The target is the EIIB type-1 domain of the beta-glucoside-specific EIIBCA component of the Dickeya chrysanthemi phosphotransferase system. Its site spans several strands and adjoining loops, with both hydrophobic and positively charged side chains.

Target sequence: MNYETLASEIRDGVGGQENIISVIHCATRLRFKLRDNTNANADALKNNPGIIMVVESGGQFQVVVGNQVADVYQALLSLDGMARFS

The starting binder is a 119-residue nanobody: ELQLVESGGGLVQAGGSLTVSCAASGDVSGIFSMGWSRQAPGKERELVAEIFVNGGTLYADTVKGRFTISRDNAKNTLYLQMNSLKPEDTAMYYCAANTDPSADEFQHWGQGTQVTVSG

Co-folded model of the target and the binder:
């Protein structure tokens, strides 16, 4: 599966690469540390059919994508300007 | 304290259908998601389906298109409708709940209900 479009929509939805301090993933979620959560467009993320849920908790901005999260994470790191988060 | 009690398990022929239910009681206000996991003899427990407070759902690939998770919030009851059952679906089915929005795991578990698919 190609997750480039979803990854790009997530990057933009969290406020772009300049709003990202760090990103990791767990079993189903991308876990972002953002410079400013108010720069994220949580409504756009919540309405994306590739995204199950958005959670702001534990000092993280989390995007639940499901079992394919590792593939989405790799696609995210492959976007222009995102390799520095690896 | 949150308590989860499963019911509805039983013996069913391959190709058949079965619904299992999970009644949640106690402190239900903190539930972020609920789900079903299953464990077959000699195998690791695996997530089958999960439903989040916003209604979003997630399914294991092995059950997509055959199983449907749903929740009745008024009754605090979780359901798993299982169609087109196969012998490999035979397992103990556990109801579980996640009450920590930051966690990617369940903290509360029922005792399980056995589903056996013959044929």
């Amino acid at each position: 599966m190609n997750y480039e479009t979803l990854a790009s929509e997530i990057r933009d939805g969290v406020g772009g690469q300049e709003n990202i301090i760090s990103v990791i993933h767990c079993a189903t979620r991308l876990r972002f540390k953002l410079r400013d959560n108010t720069n994220a467009n949580a409504d756009a993320l919540k309405n994306n059919p590739g995204i199950i849920m958005v959670v702001e908790s534990g000092g993280q901005f989390q995007v639940v994508v499901g079992n394919q999260v590792a593939d989405v994470y790799q696609a995210l790191l492959s976007l222009d300007g995102m390799a520095r988060f690896s | 304290e949150l308590q989860l009690v499963e019911s509805g398990g039983g013996l069913v022929q391959a190709g058949g259908s079965l619904t299992v239910s999970c009644a949640a009681s106690g402190d239900v206000s903190g539930i972020f998601s609920m789900g079903w996991s299953r464990q077959a003899p000699g195998k690791e427990r695996e997530l089958v389906a999960e439903i989040f407070v916003n209604g979003g759902t997630l399914y294991a690939d092995t059950v997509k298109g055959r199983f449907t998770i749903s929740r009745d919030n008024a009754k605090n009851t979780l359901y798993l409708q299982m169609n087109s059952l196969k012998p490999e679906d035979t397992a103990m089915y556990y109801c579980a709940a996640n009450t920590d929005p930051s966690a990617d795991e369940f903290q509360h578990w029922g005792q399980g209900t056995q589903v056996t698919v013959s044929g």

Numbering runs sequentially along each chain, not by an antibody scheme. The binder's CDR1 and CDR2 loops cover target Ile52, Met53, Val55 and Val64, while CDR3 lies along target Cys26 to Arg29, Arg31 and Ser57. All structures and outcomes here are computed predictions, not measurements.

Problem: Binder Phe32 rests against target Met53 and Val55. What follows from changing phenylalanine 32 to lysine?

Solution: The variant scores far below the starting design and cannot be placed reliably. A charged side chain probably suits these hydrophobic neighbors poorly.

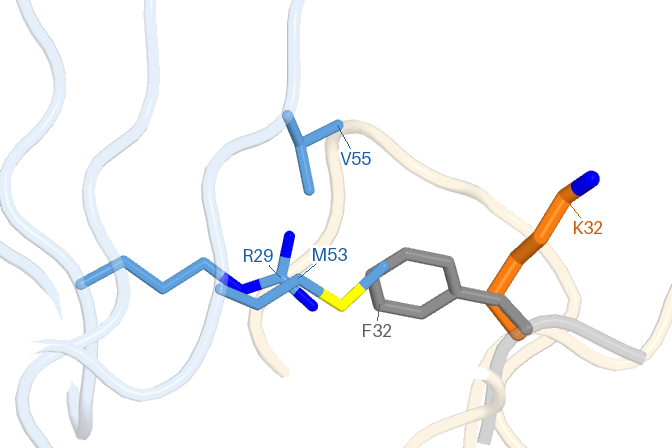
Phenylalanine 32 to lysine, with the old side chain gray, the new one orange, and target Arg29, Met53 and Val55 blue. Dashes in these pictures mark polar contacts in a single prediction; a bond that most other predictions lack is treated as absent in the text.

Problem: This step changes glycine 56 to methionine and serine 102 to tryptophan. Binder Gly56 grazes target Ile52, while Ser102 touches target Ser57 and makes a backbone hydrogen bond to Arg31. How does the pair fare?

Solution: It is computed to be strongly unfavorable, with no dependable binding geometry. Either larger side chain could crowd the interface.

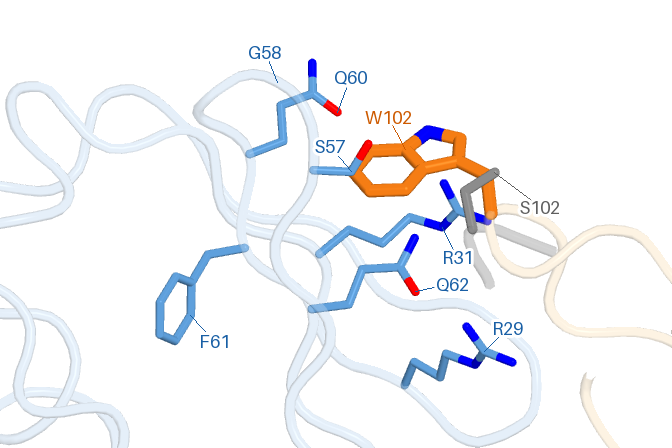
Serine 102 to tryptophan, near target Arg31, Ser57 and Gln62.

Problem: Binder Asn54 hydrogen-bonds to the backbone of target Ile52 and touches Met53. What does asparagine 54 to leucine do?

Solution: It scores far below the start, and its placement is uncertain. Leucine is similar in size but lacks the amide, which suggests that the hydrogen bond matters.

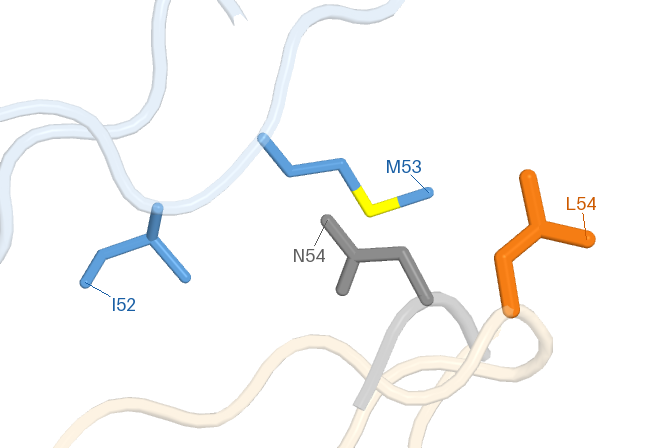
Asparagine 54 to leucine, beside target Ile52 and Met53.

Problem: Binder Thr57 brushes target Ile52, the residue to which Asn54 bonds. What about asparagine 54 to tyrosine with threonine 57 to aspartate?

Solution: The pair is computed to be very unfavorable and yields no trustworthy complex. Losing the amide may be enough, although the added charge could contribute.

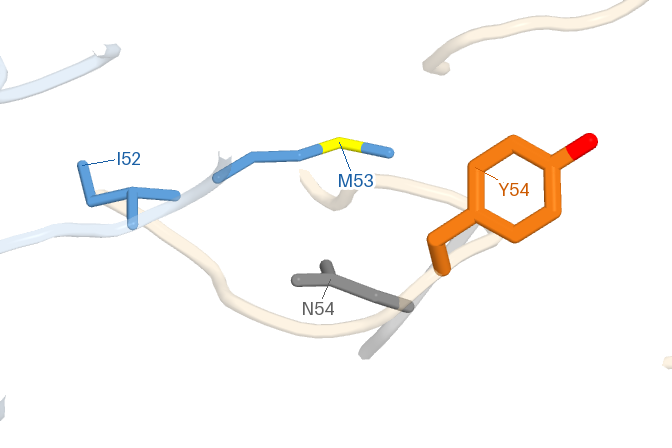
Asparagine 54 to tyrosine, overlaid on the earlier pose, with target Ile52 and Met53.

Problem: Next come asparagine 54 to tryptophan, beside target Ile52 and Met53, and proline 101 to histidine. Binder Pro101 makes a backbone hydrogen bond to target Arg29. What is the result?

Solution: The design scores far below the start, without a reliable pose. This fits a need for asparagine at 54, but the two effects cannot be separated.

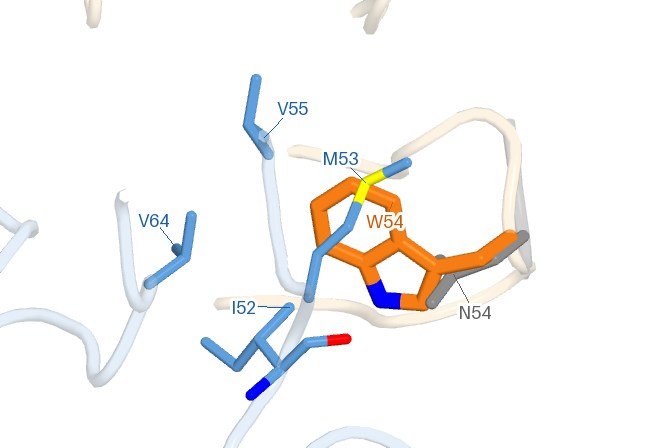
Asparagine 54 to tryptophan, overlaid on the earlier pose, with target Ile52, Met53, Val55 and Val64.

Problem: Binder Ala103 also makes a backbone hydrogen bond to target Arg29. How does alanine 103 to aspartate compare?

Solution: It scores about level with the start, which remains the current lead. The backbone bond persists. Binder Ser102 gains a backbone bond to target Gln62, while binder Asp104 gains a salt bridge to target Arg31 and loses a hydrogen bond to Thr28. These changes may cancel.

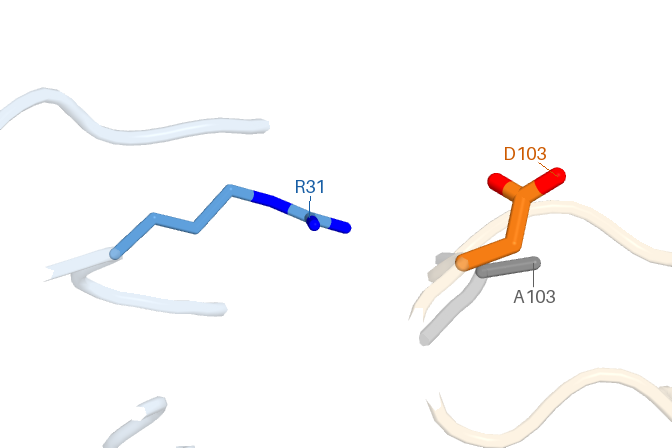
Alanine 103 to aspartate, with target Arg31.

Problem: Binder Ser102 contacts target Arg31 and Ser57. What happens with serine 102 to proline?

Solution: The substitution is computed to be favorable and is carried forward. Pro102 keeps both contacts and adds a backbone hydrogen bond to target Gln62. Binder Asp104 gains a salt bridge to target Arg29, although binder Phe52 loses contact with target Met53. Proline restricts the backbone and may hold CDR3 in a suitable shape.

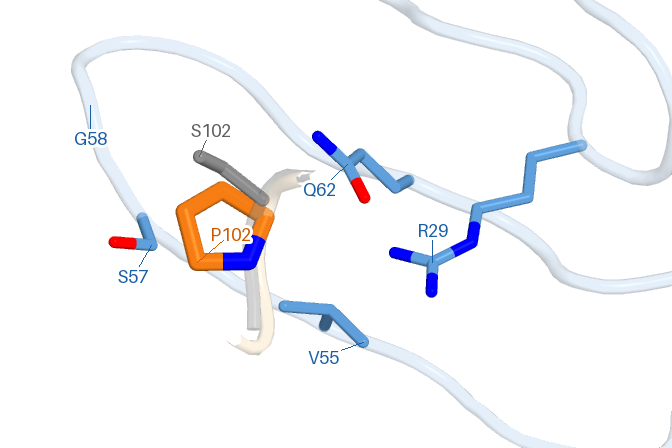
Serine 102 to proline, near target Ser57, Gly58 and Gln62.

Problem: Binder Gly56 only just reaches target Ile52. How does glycine 56 to isoleucine fare?

Solution: It scores far below the current lead, with no convincing placement. A branched hydrophobic side chain may not fit the space or the backbone shape here.

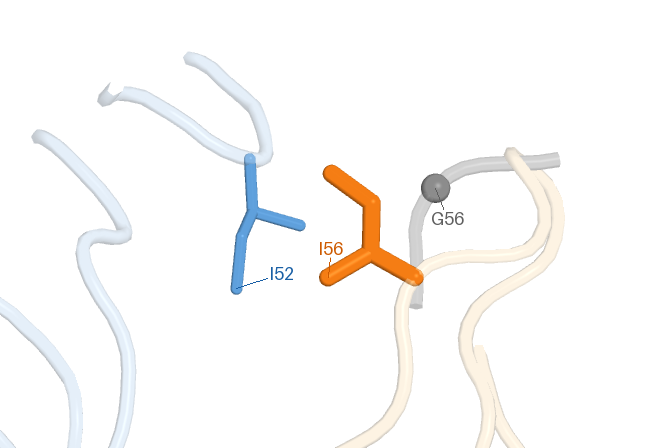
Glycine 56 to isoleucine, beside target Ile52.

Problem: Binder Pro101 bonds through its backbone to target Arg29. What comes of proline 101 to tryptophan?

Solution: The substitution is computed to be strongly unfavorable, leaving the complex uncertain. Added bulk or lost rigidity could disturb the loop.

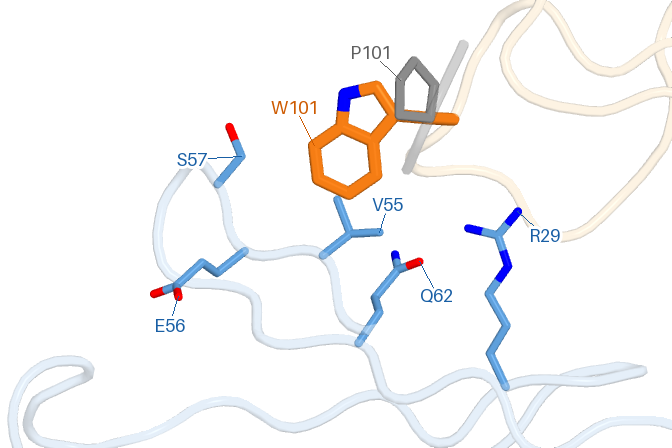
Proline 101 to tryptophan, near target Arg29, Val55 and Ser57.

Problem: This step returns proline 102 to serine, beside target Arg31, Ser57 and Gln62, and changes aspartate 104 to tryptophan. Binder Asp104 touches target Cys26, hydrogen-bonds to Ala27 and Thr28, and pairs with Arg29. Where does the variant land?

Solution: It scores below the current lead. Trp104 lies against target Ile24, His25, Cys26 and Arg31 without the aspartate's polar bonds. Their loss is a plausible cost, but the step also undoes a favorable proline.

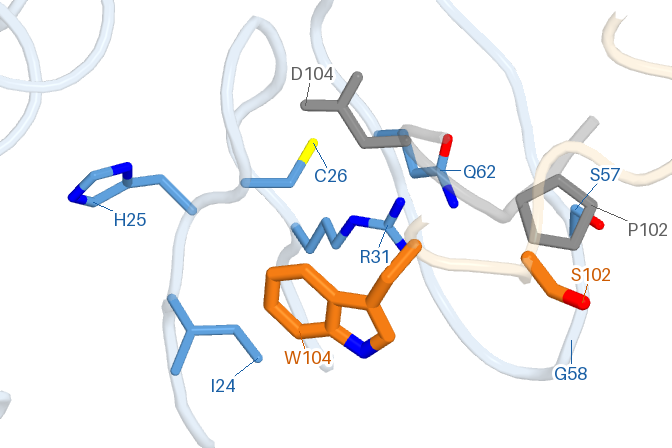
Aspartate 104 to tryptophan and proline 102 to serine, with the old binder overlaid on the new pose, near target His25, Cys26, Arg31 and Ser57.

Problem: Binder Asp104 bonds to the backbone of target Ala27 and Thr28, and to the side chains of Thr28 and Arg29. What does aspartate 104 to glutamate do?

Solution: It scores above the current lead and replaces it. Glu104 keeps the hydrogen bonds to target Ala27 and Thr28 and rests against Cys26 and Ala27, but gives up the Arg29 salt bridge. Binder Phe52 regains target Met53. The longer side chain may seat its carboxylate more comfortably against the target loop.

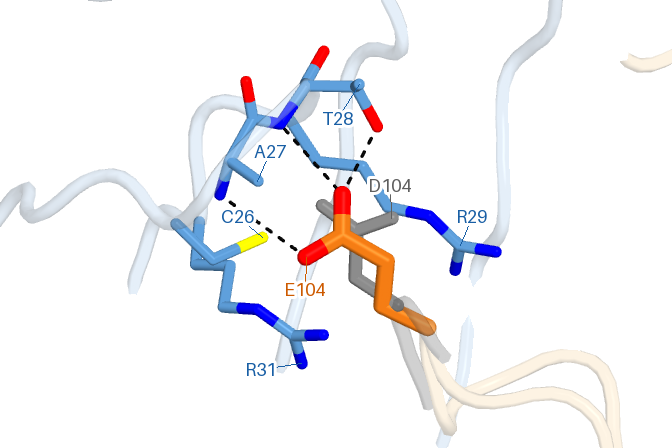
Aspartate 104 to glutamate, with target Cys26, Ala27, Thr28 and Arg29.

Problem: With binder Glu104 bonded to target Ala27 and Thr28, what follows from glutamate 104 to tyrosine?

Solution: The result is computed to be very unfavorable. Tyr104 touches target Cys26, Arg29 and Arg31 but makes none of those hydrogen bonds, and binder Pro102 loses its bond to target Arg31. Aromatic contact apparently cannot replace the carboxylate.

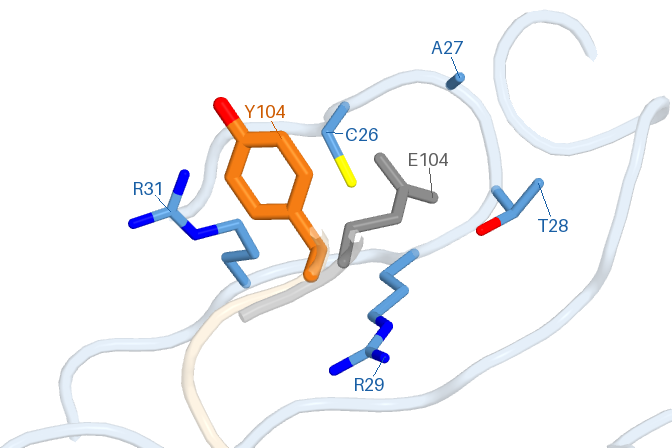
Glutamate 104 to tyrosine, with target Cys26, Thr28, Arg29 and Arg31.

Problem: Binder Thr57 and Asn98 lightly contact target Ile52 and Arg29, respectively. How do threonine 57 to leucine and asparagine 98 to aspartate fare together?

Solution: They score far below the current lead. Binder Asp98 and Glu50 both form salt bridges to target Arg29, yet binder Pro101 shifts its bond from that arginine to Arg31, and Pro102 loses target Ser57 and Gln62. The rearranged CDR3 contacts may outweigh the new charge pairs, though neither substitution is tested alone.

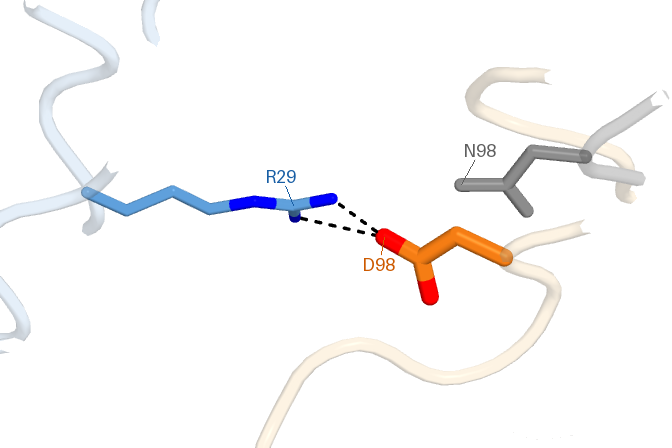
Asparagine 98 to aspartate, with target Arg29.

Problem: Binder Phe52 sits against target Ile52, Met53 and Val64. What is the effect of phenylalanine 52 to valine?

Solution: It is computed to be strongly unfavorable, and no credible pose emerges. Valine is hydrophobic but probably too short to cover this patch.

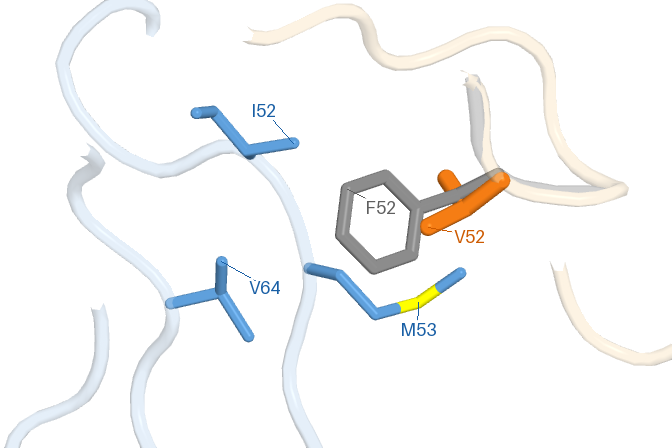
Phenylalanine 52 to valine, overlaid on the earlier pose, with target Ile52, Met53 and Val64.

Problem: What about phenylalanine 52 to asparagine, over that same patch, with proline 101 to valine, where the binder bonds to target Arg29?

Solution: The pair scores far below the current lead and cannot be positioned with confidence. Losing either the aromatic ring or the loop constraint could be responsible.

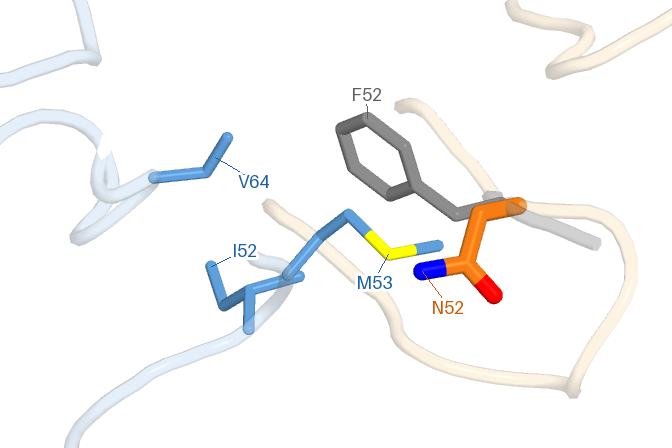
Phenylalanine 52 to asparagine, overlaid on the earlier pose, with target Ile52, Met53 and Val64.

Problem: Binder Gly56 skims target Ile52, and binder Ala103 bonds through its backbone to target Arg29. What happens with glycine 56 to asparagine and alanine 103 to serine?

Solution: The pair is computed to be favorable, and both join the current lead. Asn56 touches target Ile52 and hydrogen-bonds to its backbone, Ser103 keeps the existing bond, and binder Phe52 loses target Val64. The added bond is a plausible explanation, but credit belongs to the pair.

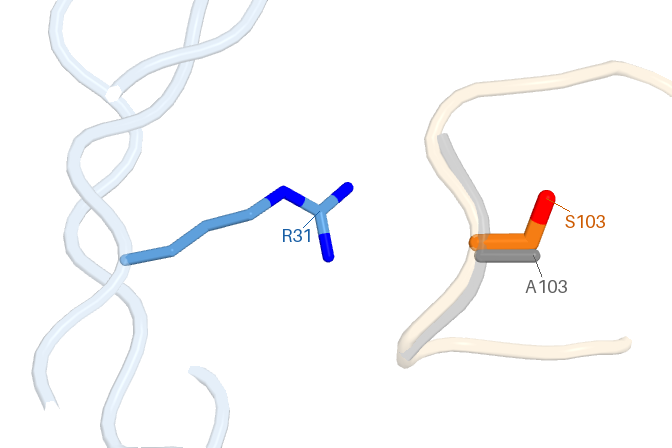
Alanine 103 to serine, with target Arg31.

Problem: Binder Tyr59 makes a backbone hydrogen bond to target Asn67, while binder Glu104 bonds to target Ala27 and Thr28. How do tyrosine 59 to isoleucine and glutamate 104 to methionine fare?

Solution: The variant scores far below the current lead. Ile59 keeps its bond, and binder Asp61 adds one to target Asn67. Met104 touches target Cys26, Ala27 and Arg29 without hydrogen bonding, and binder Pro102 loses its bond to target Arg31. The missing carboxylate is the likelier cause, although Ile59 may contribute.

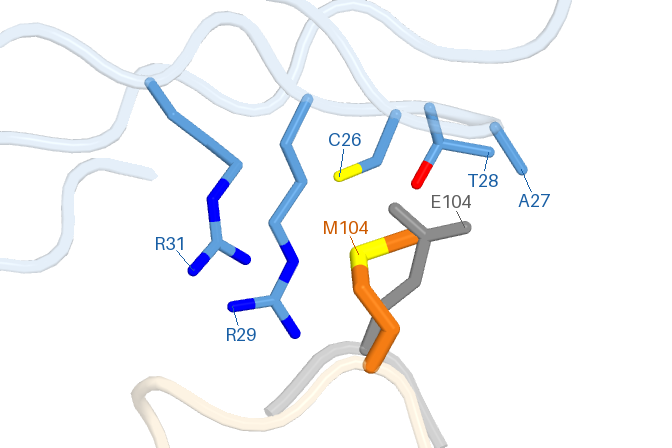
Glutamate 104 to methionine, with target Cys26, Ala27, Thr28 and Arg29.

The best design overall carries Asn56, Pro102, Ser103 and Glu104. It scores far above the start, and its interface is predicted with confidence.

Final sequence: ELQLVESGGGLVQAGGSLTVSCAASGDVSGIFSMGWSRQAPGKERELVAEIFVNGNTLYADTVKGRFTISRDNAKNTLYLQMNSLKPEDTAMYYCAANTDPPSEEFQHWGQGTQVTVSG

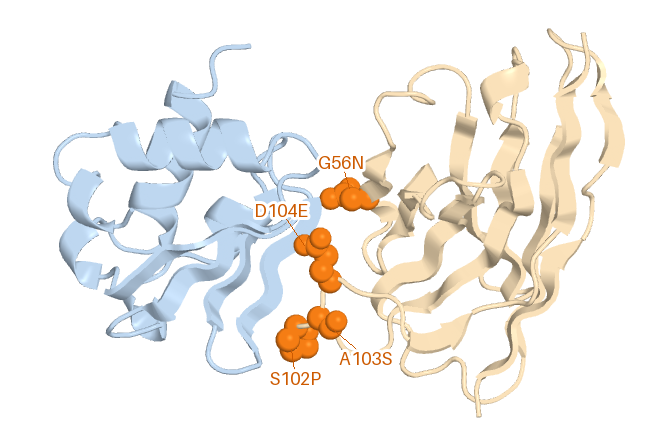
The final complex, with the target pale blue, the binder pale orange, and side chains that differ from the start as orange spheres.

The predictions favor a binder that covers the hydrophobic strands with aromatic rings: binder Phe32 against target Met53 and Val55, and binder Phe52 against target Ile52 and Met53. Beside them, they favor a small amide at binder position 54 that bonds to the backbone of target Ile52. Binder Asn56 bonds there too, although it is tested only with Ser103.

In CDR3, they favor prolines at 101 and 102, in a stretch whose backbone bonds to target Arg29, Arg31 and Gln62. Binder position 103 tolerates alanine, aspartate or serine. Position 104 does best with a carboxylate, preferably glutamate, hydrogen-bonded to target Ala27 and Thr28.

The predictions argue against lysine at binder position 32, a smaller residue at 52, bulky hydrophobic residues at 54, 56 or 101, and large uncharged residues at 104. Extra salt bridges to the target's arginines are not enough to ensure stronger predicted binding.